The target was 4a-hydroxytetrahydrobiopterin dehydratase from Trypanosoma.

Target sequence: MFSSISPVVETMRRCVYYCMRPQPLSFPAISRALLKLPEWRVDGNNSGIIHREFTFKDFSDAIKFMNAVAVECEAAGHHPTWENKYNKVSVRLTTHDAGNRVTQKDIDLALKMNEAFERTLTNN

Starting antibody Fv, numbered sequentially along each chain: VH: EVQLVESGGGLVQPGGSLRLSCSASGFTFSDYEMHWVRQVPGKGLVWISFTDPGGSEIAYADSVRGRFIISRDNAKNTLYLEMNNLRGEDTAVYYCARVYYGFDDWGQGTLVTVSS VL: DIQLTQSPDSLAVSLGERATINCKSSQSLSIPSSGLIFLNWYQQRPGQPPRLLIHWASRRASGVPDRFSGSGFGTDFTLTITSLQAEDVAIYYCQQSLGTTVTFGQGTKLEIK

Co-folded model of the target and the binder:
């Protein structure tokens, strides 16, 4: 079922109603978004990926972080590639159905990860 | 192959108007932000305006704000620049460009001459 | 606005030799925490539109020969052309995208000596 409105709002409504395909961000757009995301970087070998490594006091805090972020991933329907090694969590974000490029979904999830990380620091 | 073809340039009197078009092919037009850049013959490059892939986020250089209107029609794979209240200083070759890493692809340009 | 100043305004270099073009920004274009660098280079041959050469200060665009390289950090950037060839006669522009608007350097004209 598809409802039509203005061209701009139609794009957003199609995303809401029918899982609108996320639009790839240009490198300048990614770069501007990363100004608000300290410690996130564009991958040195793949401009379609942003990444960050989070370091915690111990393994327990790393797992608490991953669990908190998992709730956000399920709510957004968007998931990272990530790896935990003891007190570190390495995260890589990209959007496959945008041609393995960075989209606003990746930026939004990165913001949520930074927020979850800051909460972990506050509770320690 | 990415192709961008500008049209609509020509001779116009000061205070007049022109509408430029940029026809795009060889890529998914609706996935890319698009820009206009101009160049006075024999001079450097000057950025004019951009619009995001959806057409909702727009910015202008100060020299054209309020006179020029950028728009796009994603169904027609076309970028537009409506130029109003033209002045002699607007005489230039106008390029449209696709931006991804930088200004990755450029058209051949269309000349606008503003002269009495 | 962020101003970009290129030097020299023009230069003449013998075939097969090395050309160096500098670009200085009024503000840092580098963000250390993210590794971002908002500086690109373009070539414009006579009668042609510009062509992207280098983005992110040092990454060659697709199809750009190895003799073109970029370097720099902060406010100072360099385009280097080794083994200069006749087709490299062009005007070269640096460009930044950190500010709220896009700006280009004034251009550097490269000729064969």

All structures and outcomes described here were computed, and none was measured in an experiment.

The first candidate combined heavy-chain p.Tyr100His and p.Tyr101Phe with light-chain p.Ser33Asn and was predicted to bind more weakly than the starting design. In CDR-H3, Tyr100 had rested against target Ser26 and Arg101. The smaller histidine kept the backbone hydrogen bond with target Phe27 and hydrogen-bonded to target Arg101, but lost that packing. Phe101 preserved the tyrosine's contacts with target Phe27 and Ser47, while Asn33 in CDR-L1 gained a hydrogen bond from its backbone to target Arg41. The lost packing may have outweighed the new bonds.

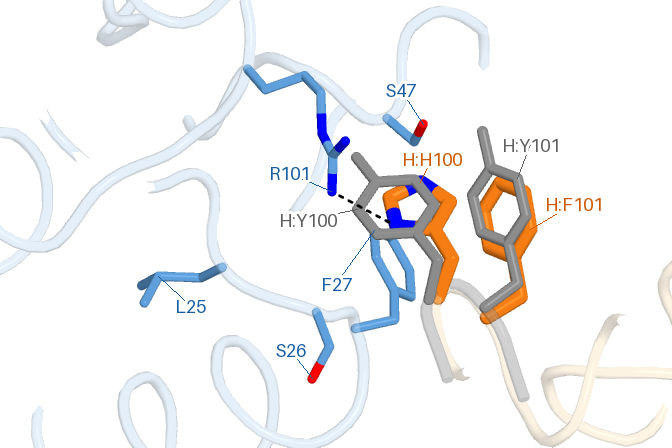
Heavy-chain p.Tyr100His and p.Tyr101Phe near target Ser26, Phe27, Ser47 and Arg101, with old side chains gray, new ones orange and target residues blue. In every panel, a dashed line is a polar contact in that particular model; the text counts only contacts that most of the models share.

Candidate 2, with heavy-chain p.Gly54His and light-chain p.Leu36Glu and p.Ser97Ala, was predicted to bind far more weakly than the start. Heavy-chain Gly54 and light-chain Ser97 had only grazed the target, but light-chain Leu36 had lain against target Ser31 and Leu34. A charge beside that leucine was a plausible liability, although the variant could not be placed reliably enough to check.

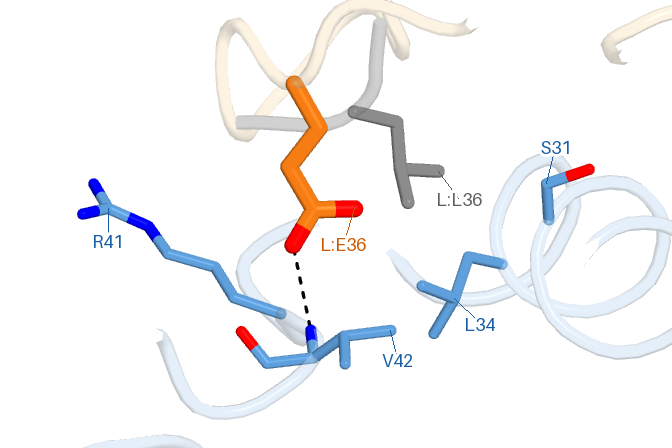
Light-chain p.Leu36Glu with target Ser31, Leu34, Arg41 and Val42.

Heavy-chain p.Tyr32Ala and p.Glu33Asn with light-chain p.Ser97Asp made candidate 3, whose predicted binding was also much weaker. In CDR-H1, Tyr32 had both packed against and hydrogen-bonded to target Arg101, and Glu33 had done the same with target Ser26. Alanine lacks the ring and hydroxyl, and asparagine is shorter than glutamate and uncharged, so both contacts may have suffered. No dependable pose emerged.

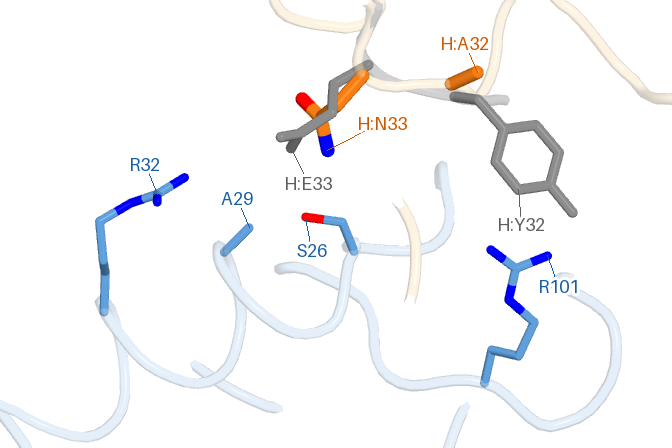
Heavy-chain p.Glu33Asn and p.Tyr32Ala, laid onto the earlier design's pose, with target Ser26, Arg32 and Arg101.

Candidate 4 carried heavy-chain p.Asp31Phe, p.Glu33Leu and p.Tyr100Trp and was predicted to bind far more weakly. Its position on the target was uncertain. Leucine could not reproduce the hydrogen bond from Glu33 to target Ser26, and larger rings might have crowded target Pro24, where Asp31 had sat, or the site that held Tyr100.

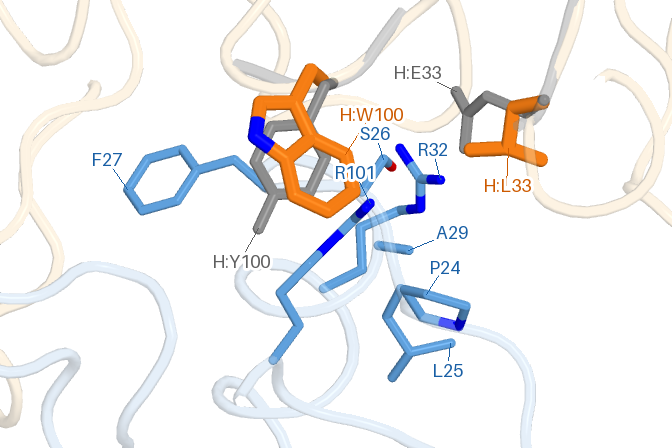
Heavy-chain p.Tyr100Trp and p.Glu33Leu, laid onto the earlier design's pose, with target Ser26, Phe27, Arg32 and Arg101.

With heavy-chain p.Tyr101Asn and light-chain p.Leu36Ile and p.Leu98Gly, candidate 5 was predicted to bind much more weakly than the start. The edits removed a ring from target Phe27, reshaped the side chain beside target Leu34 and deleted the one touching target Leu35. Loss of nonpolar contact was a likely cause, but the new arrangement remained unresolved.

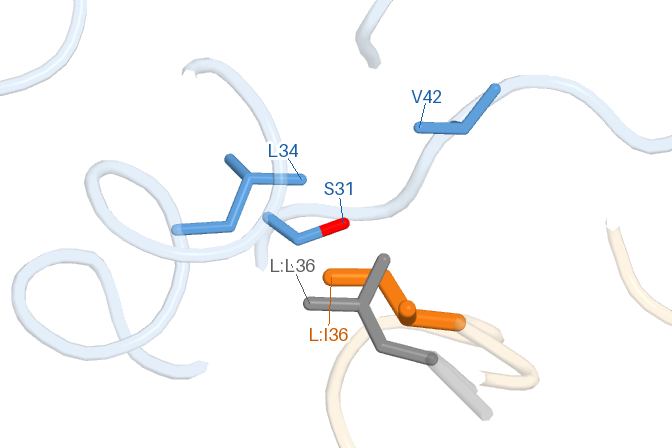
Light-chain p.Leu36Ile with target Ser31, Leu34 and Val42.

Candidate 6 paired heavy-chain p.Val99Leu with light-chain p.Ser97Thr, and it too was predicted to bind far more weakly. Heavy-chain Val99 had sat against target Pro28, which light-chain Ser97 also brushed. Each edit added just one carbon, suggesting that the fit around the proline was sensitive to shape, though no trustworthy pose was available to show a clash.

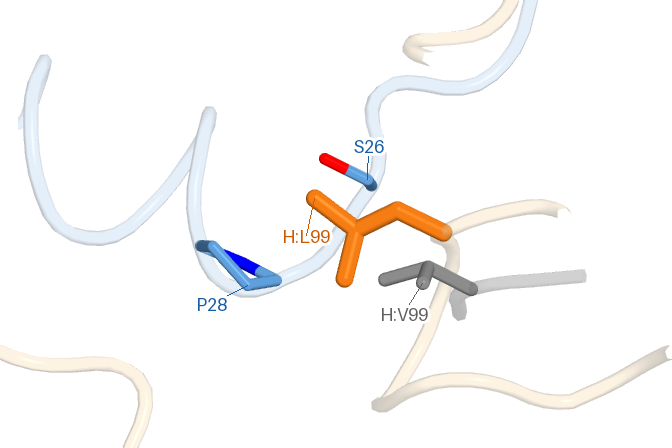
Heavy-chain p.Val99Leu with target Ser26 and Pro28.

Light-chain p.Ser97Asp and p.Thr100Ile, both in CDR-L3, gave candidate 7, which was predicted to bind more tightly than the start. Where serine had made only glancing contact, Asp97 packed against target Pro28 and hydrogen-bonded through its backbone to target Arg32. Its negative charge may also have suited the nearby arginine. Ile100, like the threonine, made no lasting contact, and light-chain Leu98 lost its hold on target Leu35. The contacts pointed to Asp97, but the edits were not separated, and the same aspartate had been part of the much weaker candidate 3. Both edits were carried forward in the best design so far.

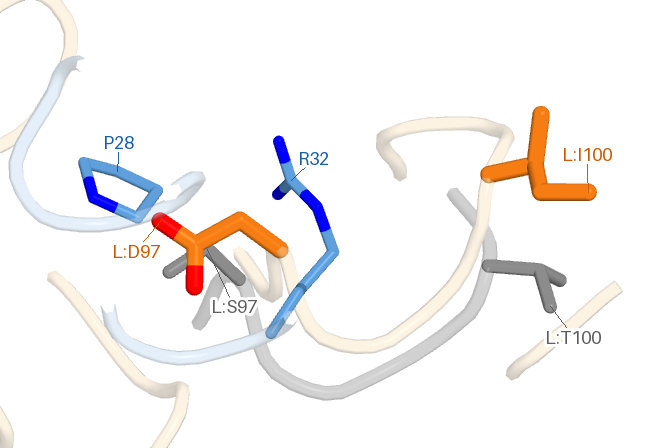
Light-chain p.Ser97Asp and p.Thr100Ile with target Pro28 and Arg32.

Candidate 8 added heavy-chain p.Asp31Ser and light-chain p.Ser34Ile and p.Gly35Lys and was predicted to bind far more weakly than candidate 7. In that design, heavy-chain Asp31 formed a salt bridge with target Arg21, which serine could not keep. The backbone of light-chain Ser34 hydrogen-bonded to target Arg41, and the neighboring Gly35 lay close enough that a lysine might have been repelled by that arginine. The model found no convincing pose.

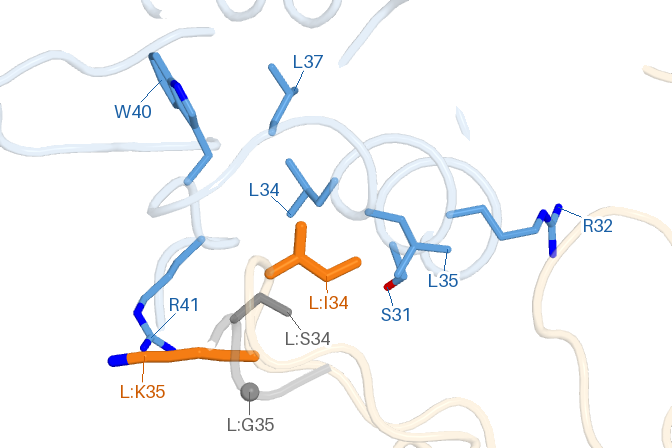
Light-chain p.Ser34Ile and p.Gly35Lys, laid onto the earlier design's pose, with target Leu34, Leu35 and Arg41.

Heavy-chain p.Ile58Thr and light-chain p.Ser34Ile left candidate 9 predicted to bind more weakly than the best design so far. Heavy-chain position 58 had no persistent contact before or after. Light-chain Ile34 exchanged the hydrogen bond to target Arg41 for packing against target Leu34 and Leu35, a reasonable chemical match. Meanwhile, heavy-chain Tyr100 gained packing on target Ser26 and Phe27, but both it and Tyr101 lost hydrogen bonds to target Ser47. These mixed changes did not identify a cause.

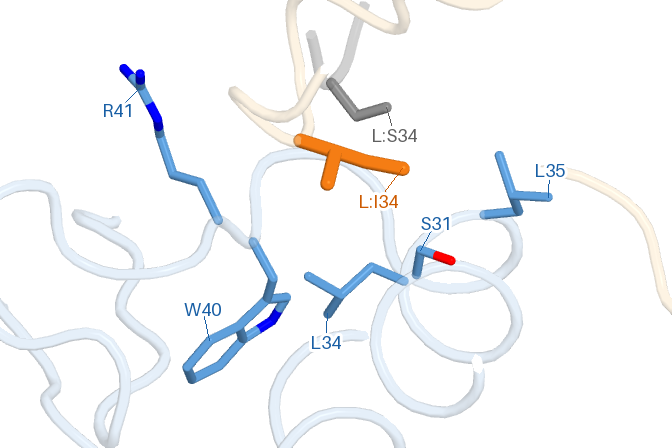
Light-chain p.Ser34Ile with target Ser31, Leu34, Leu35 and Arg41.

Candidate 10, bearing light-chain p.Leu36Tyr and p.Asp97Glu, was predicted to bind more weakly than candidate 7. Tyr36 kept the leucine's contacts with target Ser31 and Leu34 and added a hydrogen bond to the backbone of target Val42. Glu97 reproduced the aspartate's contacts, but heavy-chain Val99 no longer packed against target Pro28. The longer acid may have displaced the valine, consistent with limited room around the proline.

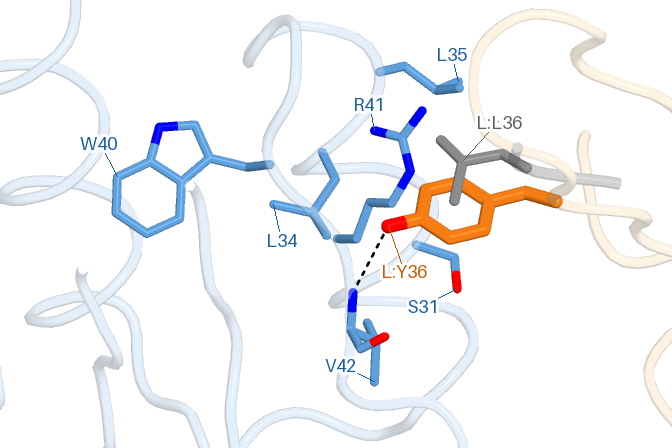
Light-chain p.Leu36Tyr with target Ser31, Leu34 and Val42.

For candidate 11, heavy-chain p.Asp31Phe and light-chain p.Asp97Arg, the predicted binding was far weaker than that of the best design so far. One edit removed the salt-bridge partner of target Arg21, and the other put a long, positive side chain near target Pro28 and Arg32. Either could have been costly, and the complex was too uncertain to distinguish them.

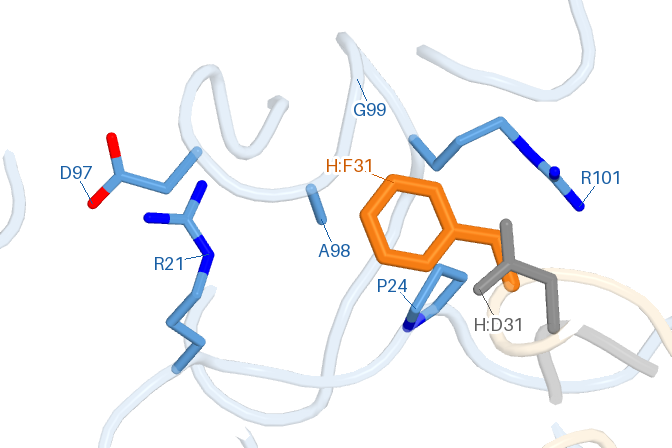
Heavy-chain p.Asp31Phe with target Arg21, Pro24 and Arg101.

Candidate 12 contained heavy-chain p.Gly54Ser and p.Val99Asn and light-chain p.Ser34Asp and was predicted to bind much more weakly. No reliable placement was obtained. Asparagine would have offered target Pro28 a polar amide instead of valine's nonpolar surface. Light-chain Asp34, though near target Arg41, would also have brought a charge toward target Leu34 and Leu35.

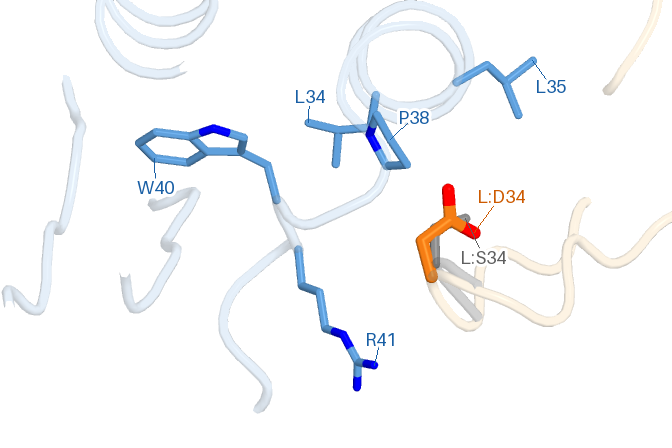
Light-chain p.Ser34Asp with target Leu34, Leu35 and Arg41.

Heavy-chain p.Asp31Ala, p.Tyr32His and p.Gly54Asp produced candidate 13, again predicted to bind far more weakly than candidate 7. Alanine gave up the salt bridge to target Arg21, histidine shrank the ring lying against target Arg101, and aspartate replaced a glycine in CDR-H2 that had skimmed target Gln23. Without a settled pose, their effects could not be told apart.

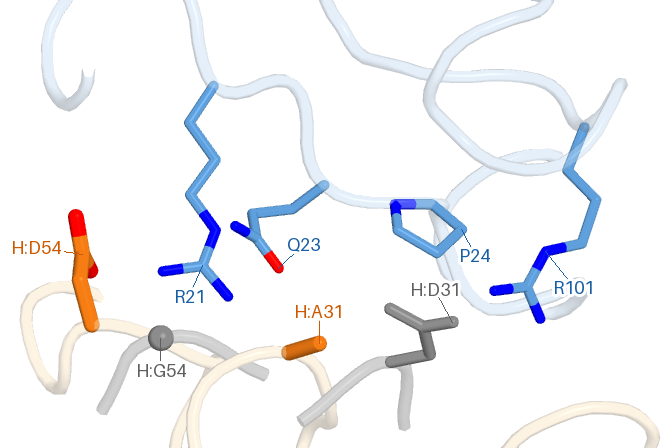
Heavy-chain p.Asp31Ala and p.Gly54Asp, laid onto the earlier design's pose, with target Arg21, Gln23 and Pro24.

Candidate 14 combined heavy-chain p.Pro53Thr with light-chain p.His55Phe and was predicted to bind more weakly. Thr53 retained the proline's packing against target Gln23 and added a hydrogen bond to it. In the light-chain framework, Phe55 lost the histidine's marginal contact with target Phe27. These contacts did not explain the decline, although removing proline could have loosened CDR-H2.

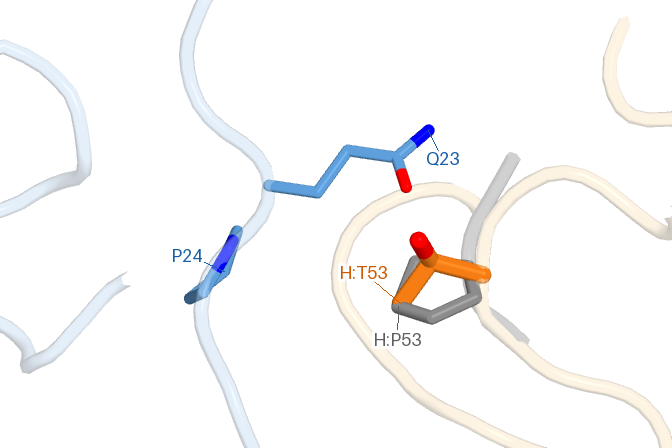
Heavy-chain p.Pro53Thr with target Gln23 and Pro24.

Heavy-chain p.Ser30Asp with light-chain p.Ser34Ile and p.Phe38Leu made candidate 15, which was predicted to bind more tightly than candidate 7. Asp30 gained a hydrogen bond from its backbone to target Gln23. Ile34 gave up the bond to target Arg41, packed against target Ser31 and Leu34, and formed a backbone-to-backbone hydrogen bond with target Val42. Leu38 touched only target Ser31, whereas phenylalanine had also reached target Arg32 and Leu35. Heavy-chain Tyr100 gained packing along target Leu25, Ser26 and Phe27 but lost it at target Arg101, and both CDR-H3 tyrosines lost their hydrogen bonds to target Ser47. Since Ile34 had also appeared in the weaker candidates 8 and 9, the smaller Leu38 may have let it seat differently. All three edits were kept.

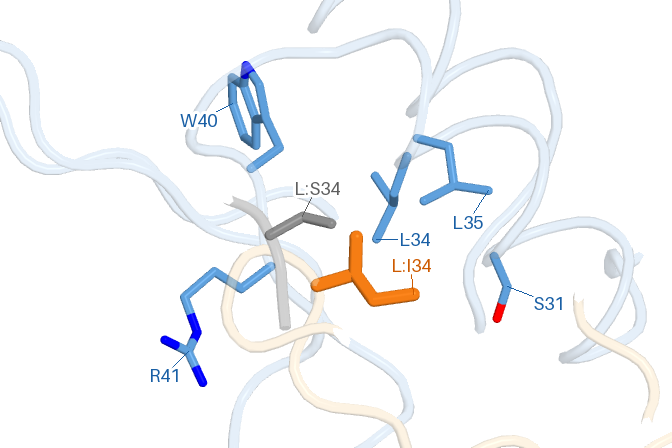
Light-chain p.Ser34Ile with target Ser31, Leu34, Leu35 and Arg41.

Candidate 16 added heavy-chain p.Asp30Leu and p.Tyr32Lys and light-chain p.Thr101Leu and was predicted to bind more tightly than candidate 15. None of the new residues touched the target consistently. The bond from Asp30 to target Gln23 disappeared, as did the by then faint contact of Tyr32 with target Arg101. Heavy-chain Asp31 lost its salt bridge with target Arg21 and its packing on target Pro24, while heavy-chain Phe50 gained packing against target Arg32. The benefit may have been indirect, as the contacts did not clearly account for it. These edits were also retained.

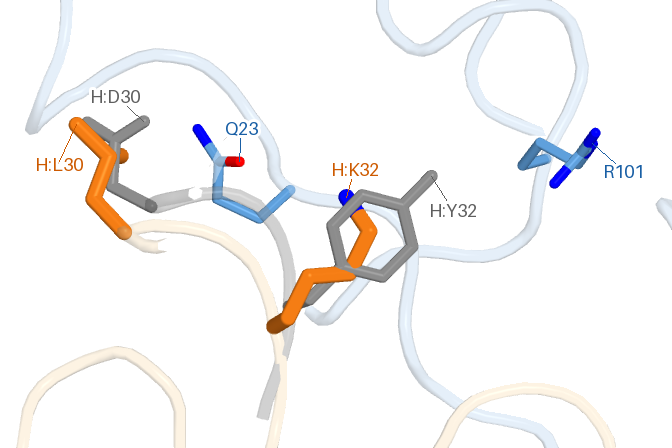
Heavy-chain p.Asp30Leu and p.Tyr32Lys with target Gln23 and Arg101.

Candidate 16 was the best design overall, with a confidently modelled interface, and was predicted to bind far more tightly than the start. It carried heavy-chain p.Ser30Leu and p.Tyr32Lys and light-chain p.Ser34Ile, p.Phe38Leu, p.Ser97Asp, p.Thr100Ile and p.Thr101Leu.

Final sequences: VH: EVQLVESGGGLVQPGGSLRLSCSASGFTFLDKEMHWVRQVPGKGLVWISFTDPGGSEIAYADSVRGRFIISRDNAKNTLYLEMNNLRGEDTAVYYCARVYYGFDDWGQGTLVTVSS VL: DIQLTQSPDSLAVSLGERATINCKSSQSLSIPSIGLILLNWYQQRPGQPPRLLIHWASRRASGVPDRFSGSGFGTDFTLTITSLQAEDVAIYYCQQDLGILVTFGQGTKLEIK

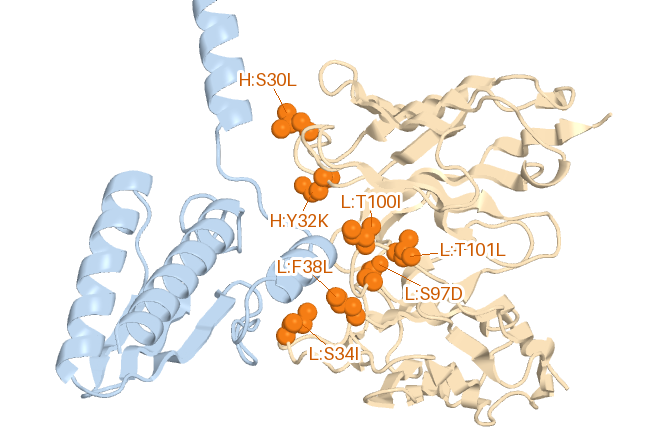
The whole final complex, with the target pale blue, the binder pale orange and side chains that differ from the start shown as orange spheres.

The predictions favored a binder centered on target Leu25 to Leu35, although no edit was tested alone. Target Phe27 was best served by aromatic and nonpolar neighbors: heavy-chain Tyr100 and Tyr101 and light-chain Leu36 and Trp56. Heavy-chain Tyr100 also hydrogen-bonded to the backbone of target Phe27 and to target Arg101. Target Pro28 favored compact partners, heavy-chain Val99 and light-chain Asp97. Target Ser31, Leu34, Leu35 and Val42 suited the aliphatic CDR-L1 surface of light-chain Pro32, Ile34, Leu36 and Leu38, with Ile34 favored only when Leu38 and other edits accompanied it. Among the polar contacts, an acid at heavy-chain position 33 hydrogen-bonded to target Ser26 and formed a salt bridge with target Arg32, while light-chain Ser33 hydrogen-bonded to target Arg41.

The predictions disfavored combinations that lengthened the side chains around target Pro28, introduced charges into CDR-L1, or replaced heavy-chain Glu33 or the CDR-H3 tyrosines. Every candidate that replaced heavy-chain Asp31 or Gly54 was also predicted to bind far more weakly, even though the salt bridge to target Arg21 proved dispensable. An added hydrogen bond did not ensure tighter predicted binding, particularly when packing around target Ser26 to Pro28 was lost.